The target was an RNA-binding protein, or possibly a single domain of one, and the binder was an antibody Fv made of a heavy and a light variable domain.

Target sequence: MGDLWLGNIDEDTTDDEIREFLCKYGFPSFDSIKRVPGTGERPAAVVTFDSVEPHVLRRFQPRLHNMLWKDRKLVVQVMPERHEH

Starting design: VH: EVQLVQSGAEVKKPGASVKVSCKASGYTFTQTIIHWVRQAPGQGLEWIGGIIFGIGTAFYRRKFQGRVTMTADTSTSTVYMELSSLRSEDTAVYYCARTLGYKPYFDYWGQGTLVTVSS VL: DVQVTQSPSSLSASVGDRVTITCRSSESLTYSSGKNYLSWYLHKPGKAPQLLIYEASNRASGVPDRFSGSGSGTDFTLTISSLQPEDFATYYCQQQLDDPYTFGQGTKVEIK

Co-folded model of the target and the binder:
């Protein structure tokens, strides 16, 4: 299970738009998404892949980090492995 | 001004649990990640894990998996770290520390909480 | 796990001396953006650790300009250009590229 932090996304960006974007760049469809409300300037989301380990996600991070998407530079960070429960 | 204020020192017996609090003030940001780091006497700094304040997702260093639980109370801007099955080697000063979103460094630290585990 | 190792473990120096501390990582900490996932902290007994340098070379707010960081890849350096009495402390490097996030073993700087 791996978690991906997606920062600097437009607050109007839908879950489906995020899913389509990630799939376009080679990710499987994510299993869940949580929005992390911004501090007024940096909206974020945490995307979870049940079957993808963090070390695999790190191979994709360089492909997306700082990519211009919807007129913003996307921030991509692979999170530490989550403790179950 | 950003401050992280921790609960006071604890003395515990082996096998007990301890719960340390870390209250944030000077900001209210859901994208904040609060980490816990400890230092045993005469030792260096050791990362324990962290929690995303706004959504309560926690992650733990494998060494502590099964013994540590982190929780967040957004209404009081407070996070908690509970460490169970205490041993003498868990005697340490426990610090909370903040990252802001994806920034991979601890910009603010709590004052530390001494936990002593002794019979 | 990514290991970071500091050198030296301790040193003694006089006020005004240039002090150099190195941090070596078992894996590259530089990602495609040029961003370095290494930070430096100062820790005095009885006080909270304090961020000095982030992303290898950027001074944190309020940190005097005698502190500087450099390096990339696996080799990083913290330099204190003119040691002051308040710089008597233990210094730690840390990586946050990959879990577990790891600290160097520390470098104790003692003033003669």

The site centred on a strand surface of the target that included W5, K34, V36, V75 and Q77. Around it lay a loop running from P37 to P43, a tail carrying M79, P80, E81 and R82, and a helix bearing R58, Q61 and P62. The heavy chain covered the strands and loop, the light chain met the helix, and both reached the tail.

Binder residues are labelled heavy or light, and unlabelled residues belong to the target. Numbering is sequential along each chain and follows no antibody scheme. All structures and changes in binding were computed predictions, not experimental observations. Each variant was compared with the template, meaning the best design up to that point.

## Variant 1: heavy position 30

The mutation heavy T30->S removed a methyl group from a CDR-H1 residue that rested against P37 and hydrogen bonded to its backbone. The variant ranked better and became the template. Serine kept the contact but lost the hydrogen bond, while light Y37 gained one to Q77. An unbranched residue may have fitted more easily beside the target loop.

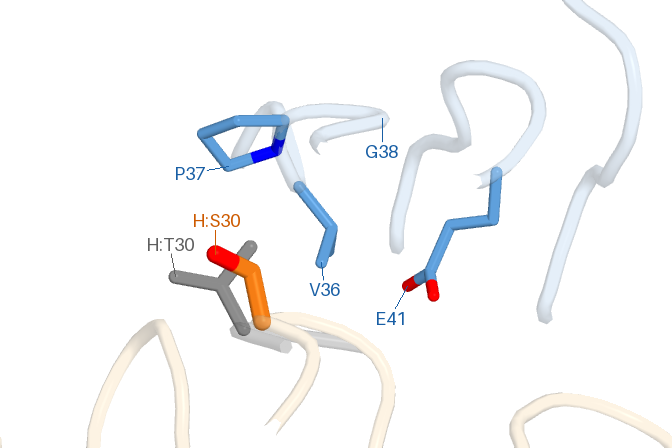
Heavy T30->S beside V36, P37, G38 and E41, with the old side chain in gray, the new one in orange and target residues in blue. Each close-up shows one of several predicted models, with close polar atoms joined by dashes; the text counts only contacts that most of the models share.

## Variant 2: heavy positions 31 and 55

Heavy Q31->Y was combined with heavy I55->L. The glutamine lay against W5, V36 and E41 and hydrogen bonded to the R42 backbone, while the CDR-H2 isoleucine touched K34, V36 and V46. The pair ranked far worse and was discarded. No reliable binding arrangement emerged. Tyrosine may have been too bulky, although the altered branching at heavy position 55 could also have mattered.

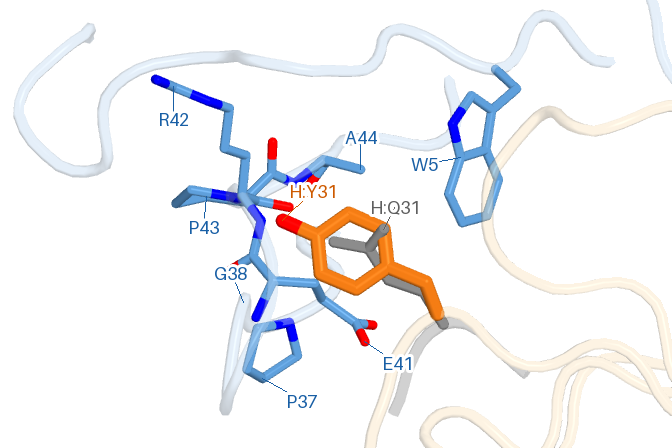
Heavy Q31->Y, overlaid on the template's pose, near W5, E41 and R42.

## Variant 3: heavy positions 31 and 58

Heavy Q31->W replaced the same glutamine, and heavy A58->N changed a residue that only grazed R82. Binding was predicted to be far weaker, so the template stood. The complex was too uncertain for contacts to be assigned. A large indole might crowd the space between W5 and the loop, but its effect was not isolated.

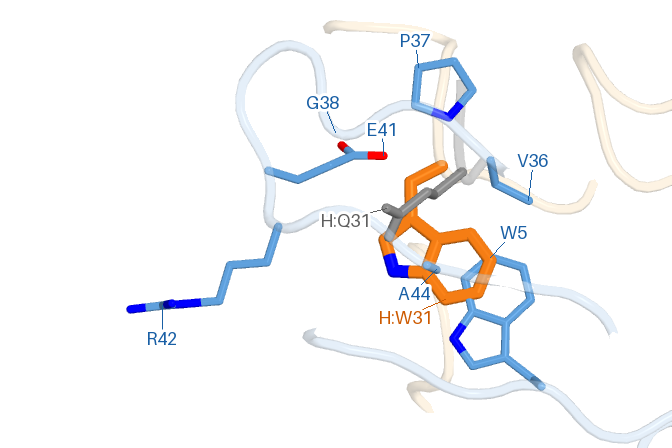
Heavy Q31->W, superimposed on the template's pose, with W5, V36 and R42.

## Variant 4: heavy positions 31 and 52

Heavy Q31->L removed the amide that bonded to R42, and heavy I52->V shortened a side chain touching W5 and M79. This variant ranked far worse and was dropped. Its position on the target was uncertain. Losing a hydrogen bond, thinning the hydrophobic cover over W5, or both could have been responsible.

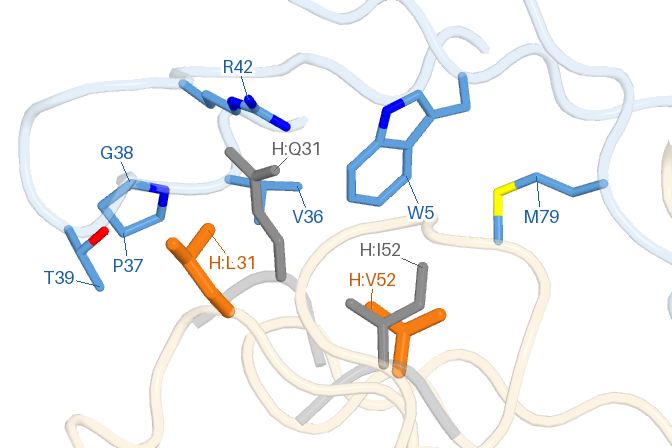
Heavy Q31->L and heavy I52->V with W5, V36, R42 and M79.

## Variant 5: heavy position 104

In CDR-H3, heavy P104->L replaced a proline that had no lasting contact with the target. The ranking was essentially unchanged, and the template was retained. Leucine reached Q77, but light Y37 lost its hydrogen bond to that residue, so the gain and loss may have cancelled.

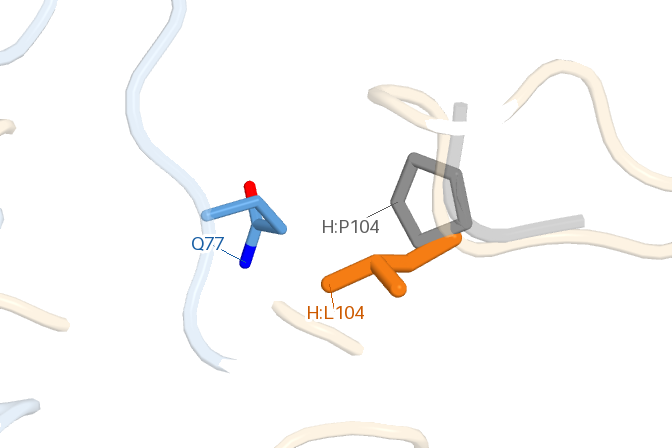
Heavy P104->L next to Q77.

## Variant 6: heavy position 59

Heavy F59->L removed a CDR-H2 ring that lay against M79, P80 and R82. The variant was predicted to bind far more weakly and was set aside. It could not be placed on the target with confidence. The tail probably needed a broad, flat face to rest on, which the smaller, branched leucine could not supply.

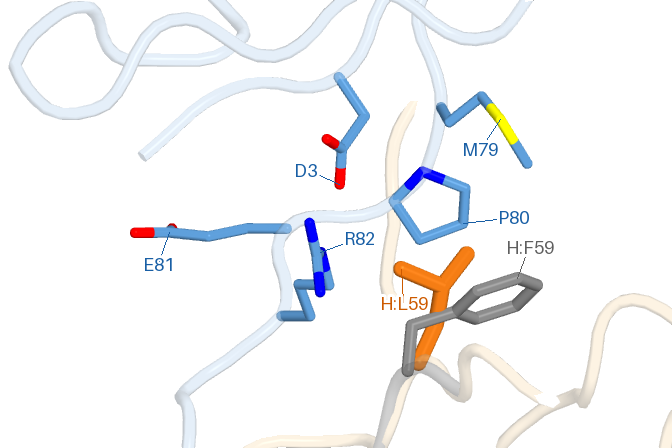
Heavy F59->L, laid onto the template's pose, near D3, M79, P80 and R82.

## Variant 7: light position 101

Light Y101->K exchanged a CDR-L3 tyrosine in contact with P80 for a flexible, charged residue. It ranked far worse, and tyrosine stayed. No dependable model of the complex resulted. Aromatic rings stack well against proline, and lysine presumably left P80 without that support.

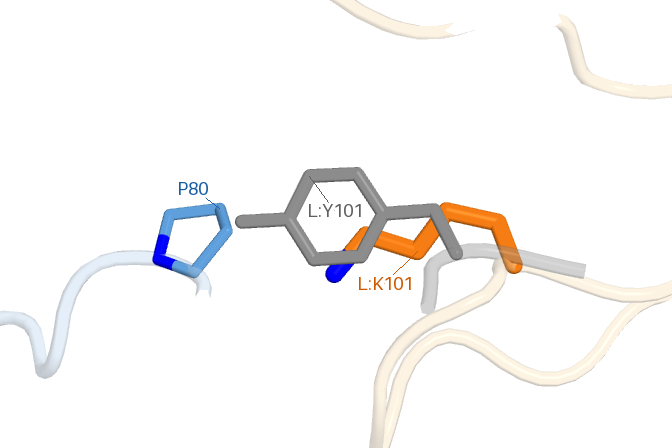
Light Y101->K beside P80.

## Variant 8: heavy positions 31 and 57

Heavy Q31->N shortened the side chain that reached the R42 backbone. With it came heavy T57->K, replacing a threonine that hydrogen bonded to K34 and touched R82. Predicted binding was far weaker, and neither mutation was kept. The bound geometry was unresolved. Asparagine may have fallen short of R42, or the new lysine may have been repelled by the positive K34 and R82.

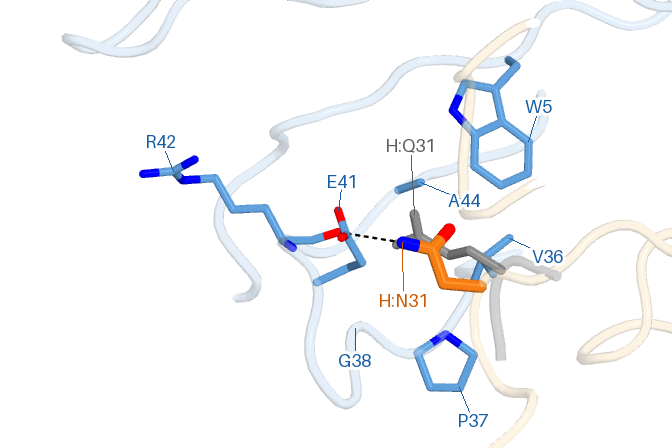
Heavy Q31->N among W5, V36, E41 and R42.

## Variant 9: heavy position 102

Heavy Y102->S took the ring from a CDR-H3 residue that leaned on V75. The variant ranked far worse than the template and was not carried forward. Its contacts could not be established, but serine was probably too small and polar to cover this hydrophobic part of the strand.

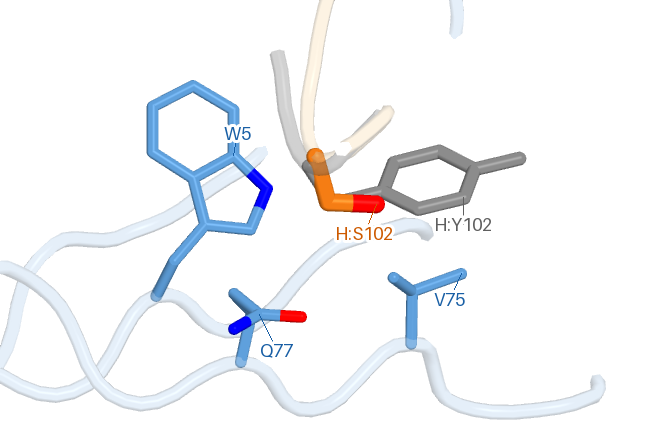
Heavy Y102->S, overlaid on the template's pose, with W5, V75 and Q77.

## Variant 10: heavy position 104 and light position 31

Heavy P104->L returned alongside light Y31->D. The proline had no steady partner, whereas the CDR-L1 tyrosine lay along R58, Q61 and P62. The combination was predicted to bind far more tightly, and both mutations entered the template.

Leucine again met Q77, light Y37 again lost its bond there, and the aspartate touched only P62. Since the leucine alone had been neutral, the gain pointed to the aspartate, by itself or in concert with the leucine. A negative charge near R58 may have helped, although no salt bridge from the aspartate appeared.

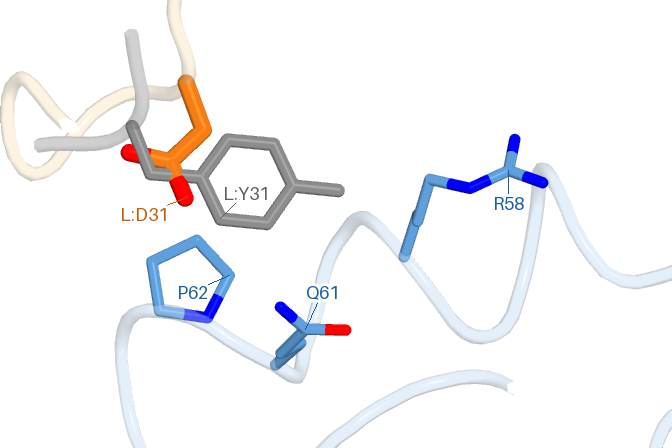
Light Y31->D with R58, Q61 and P62.

## Variant 11: heavy position 32

Heavy T32->Y enlarged a CDR-H1 residue that made no consistent contact with the target. It ranked about level with the template, which kept threonine. Tyrosine found no partner either, suggesting that this side chain contributed little to the interface.

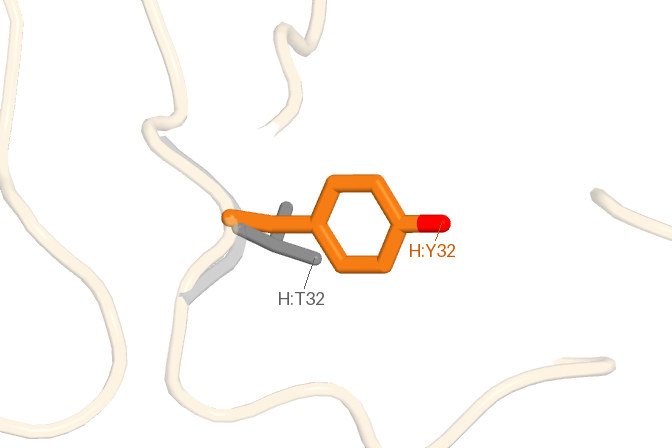
Heavy T32->Y, with no target residue near enough to be drawn.

## Variant 12: light position 37

Light Y37->K replaced the CDR-L1 tyrosine that hydrogen bonded to Q61. The variant ranked worse and was rejected. Lysine lost that bond and merely brushed Q77, while contact with P62 passed from light D31 to light S32. The rigid tyrosine had probably helped position this loop against the helix.

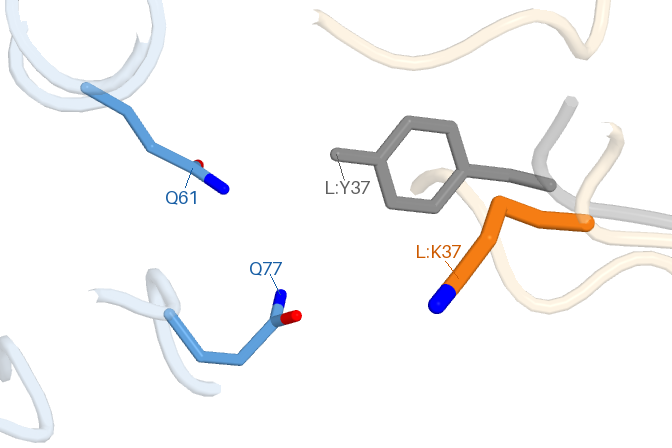
Light Y37->K near Q61 and Q77.

## Variant 13: heavy position 104

Heavy L104->Y put an aromatic ring in place of the leucine touching Q77. Weaker binding was predicted, so leucine remained. Tyrosine still met Q77, and heavy I52 gained contact with M79, so the contacts did not explain the decline. The ring may have been too large for a space that accepted proline or leucine.

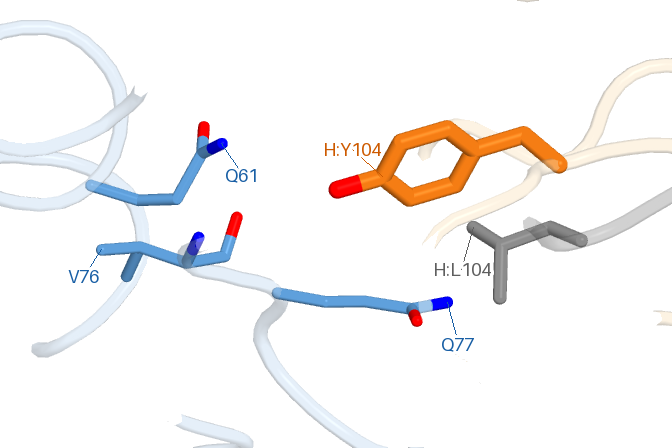
Heavy L104->Y with Q61, V76 and Q77.

## Variant 14: heavy position 30

Heavy S30->G removed the side chain resting on P37. Predicted binding hardly changed, and serine was retained. Glycine made only a glancing contact with V36. Because glycine matched serine and serine had outranked threonine, small size seemed to matter more here than contact with P37.

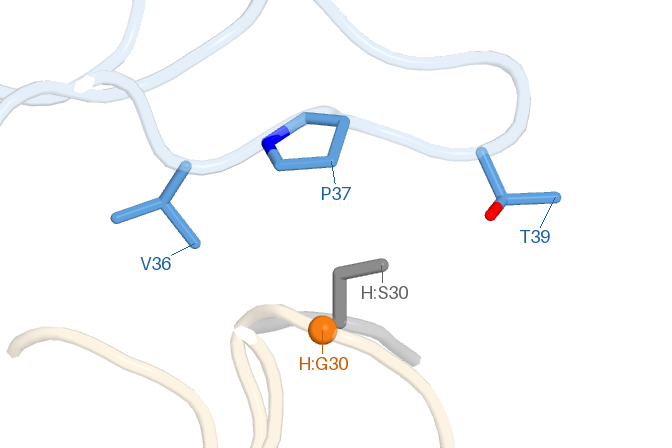
Heavy S30->G beside V36, P37 and T39.

## Variant 15: heavy position 59

Heavy F59->Y added a hydroxyl to the ring that, in this template, touched P80 and R82. The variant ranked better and took over as the template. Tyrosine preserved those contacts, reached M79 and D3, and hydrogen bonded to D3. Unlike leucine, it kept the aromatic face, and the added bond to an acidic side chain probably supplied the gain.

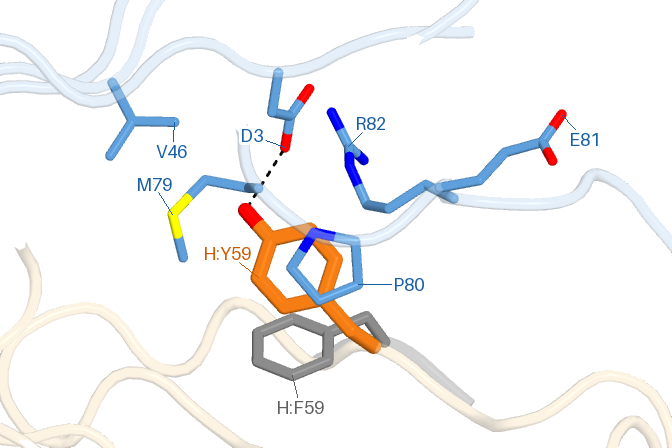
Heavy F59->Y with D3, M79, P80 and R82.

## Variant 16: heavy positions 31 and 59

Heavy Q31->G was paired with the reversion heavy Y59->F. The glutamine touched W5, V36 and E41 and hydrogen bonded with E41 and R42, while the tyrosine linked D3 to the tail. This variant ranked far worse, leaving the template unchanged.

Glycine only skimmed W5, V36 and T39, and phenylalanine lost D3 and M79. Elsewhere, heavy I52 left W5, heavy T57 lost its bond to K34 and heavy R62 left H83, although heavy Y102 reached W5 and heavy Q65 bonded to the H83 backbone. The reversion probably explained part of the drop and the missing glutamine the rest, but glycine was never tried alone.

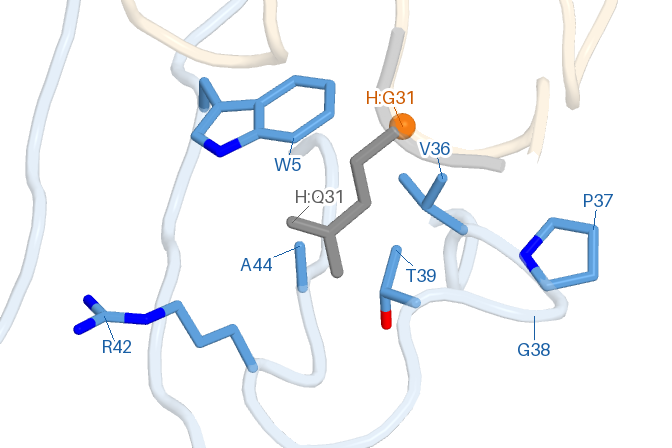
Heavy Q31->G near W5, V36, T39 and R42.

## The final design and the target's preferences

Variant 15 was the best design overall and ranked far better than the start. It carried heavy T30->S, heavy F59->Y, heavy P104->L and light Y31->D, and its interface was predicted with confidence.

Final design: VH: EVQLVQSGAEVKKPGASVKVSCKASGYTFSQTIIHWVRQAPGQGLEWIGGIIFGIGTAYYRRKFQGRVTMTADTSTSTVYMELSSLRSEDTAVYYCARTLGYKLYFDYWGQGTLVTVSS VL: DVQVTQSPSSLSASVGDRVTITCRSSESLTDSSGKNYLSWYLHKPGKAPQLLIYEASNRASGVPDRFSGSGSGTDFTLTISSLQPEDFATYYCQQQLDDPYTFGQGTKVEIK

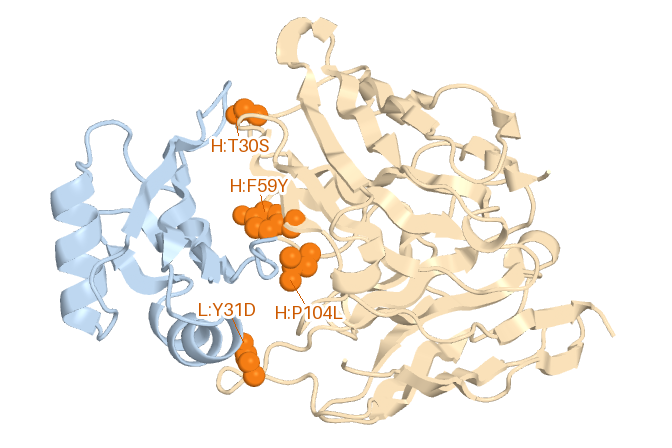
The whole final complex, with the target in pale blue, the binder in pale orange and side chains that differ from the start as orange spheres.

The predictions favored aromatic side chains across much of the site: heavy Y59 against the tail with its hydroxyl on D3, light Y101 against P80, heavy Y102 over V75, and light Y37 bonded to Q61. They also appeared to favor glutamine at heavy position 31, covering W5 and V36 while reaching the loop backbone, although every replacement there came with a second mutation.

Near the helix, where light D98 formed a salt bridge with R58, aspartate was preferred to tyrosine at light position 31, at least with leucine at heavy position 104. Heavy position 30 suited a small, unbranched residue. The changes to avoid, by these predictions, were trading the interface rings for lysine or smaller side chains, placing tyrosine at heavy position 104, and probably disturbing heavy Q31.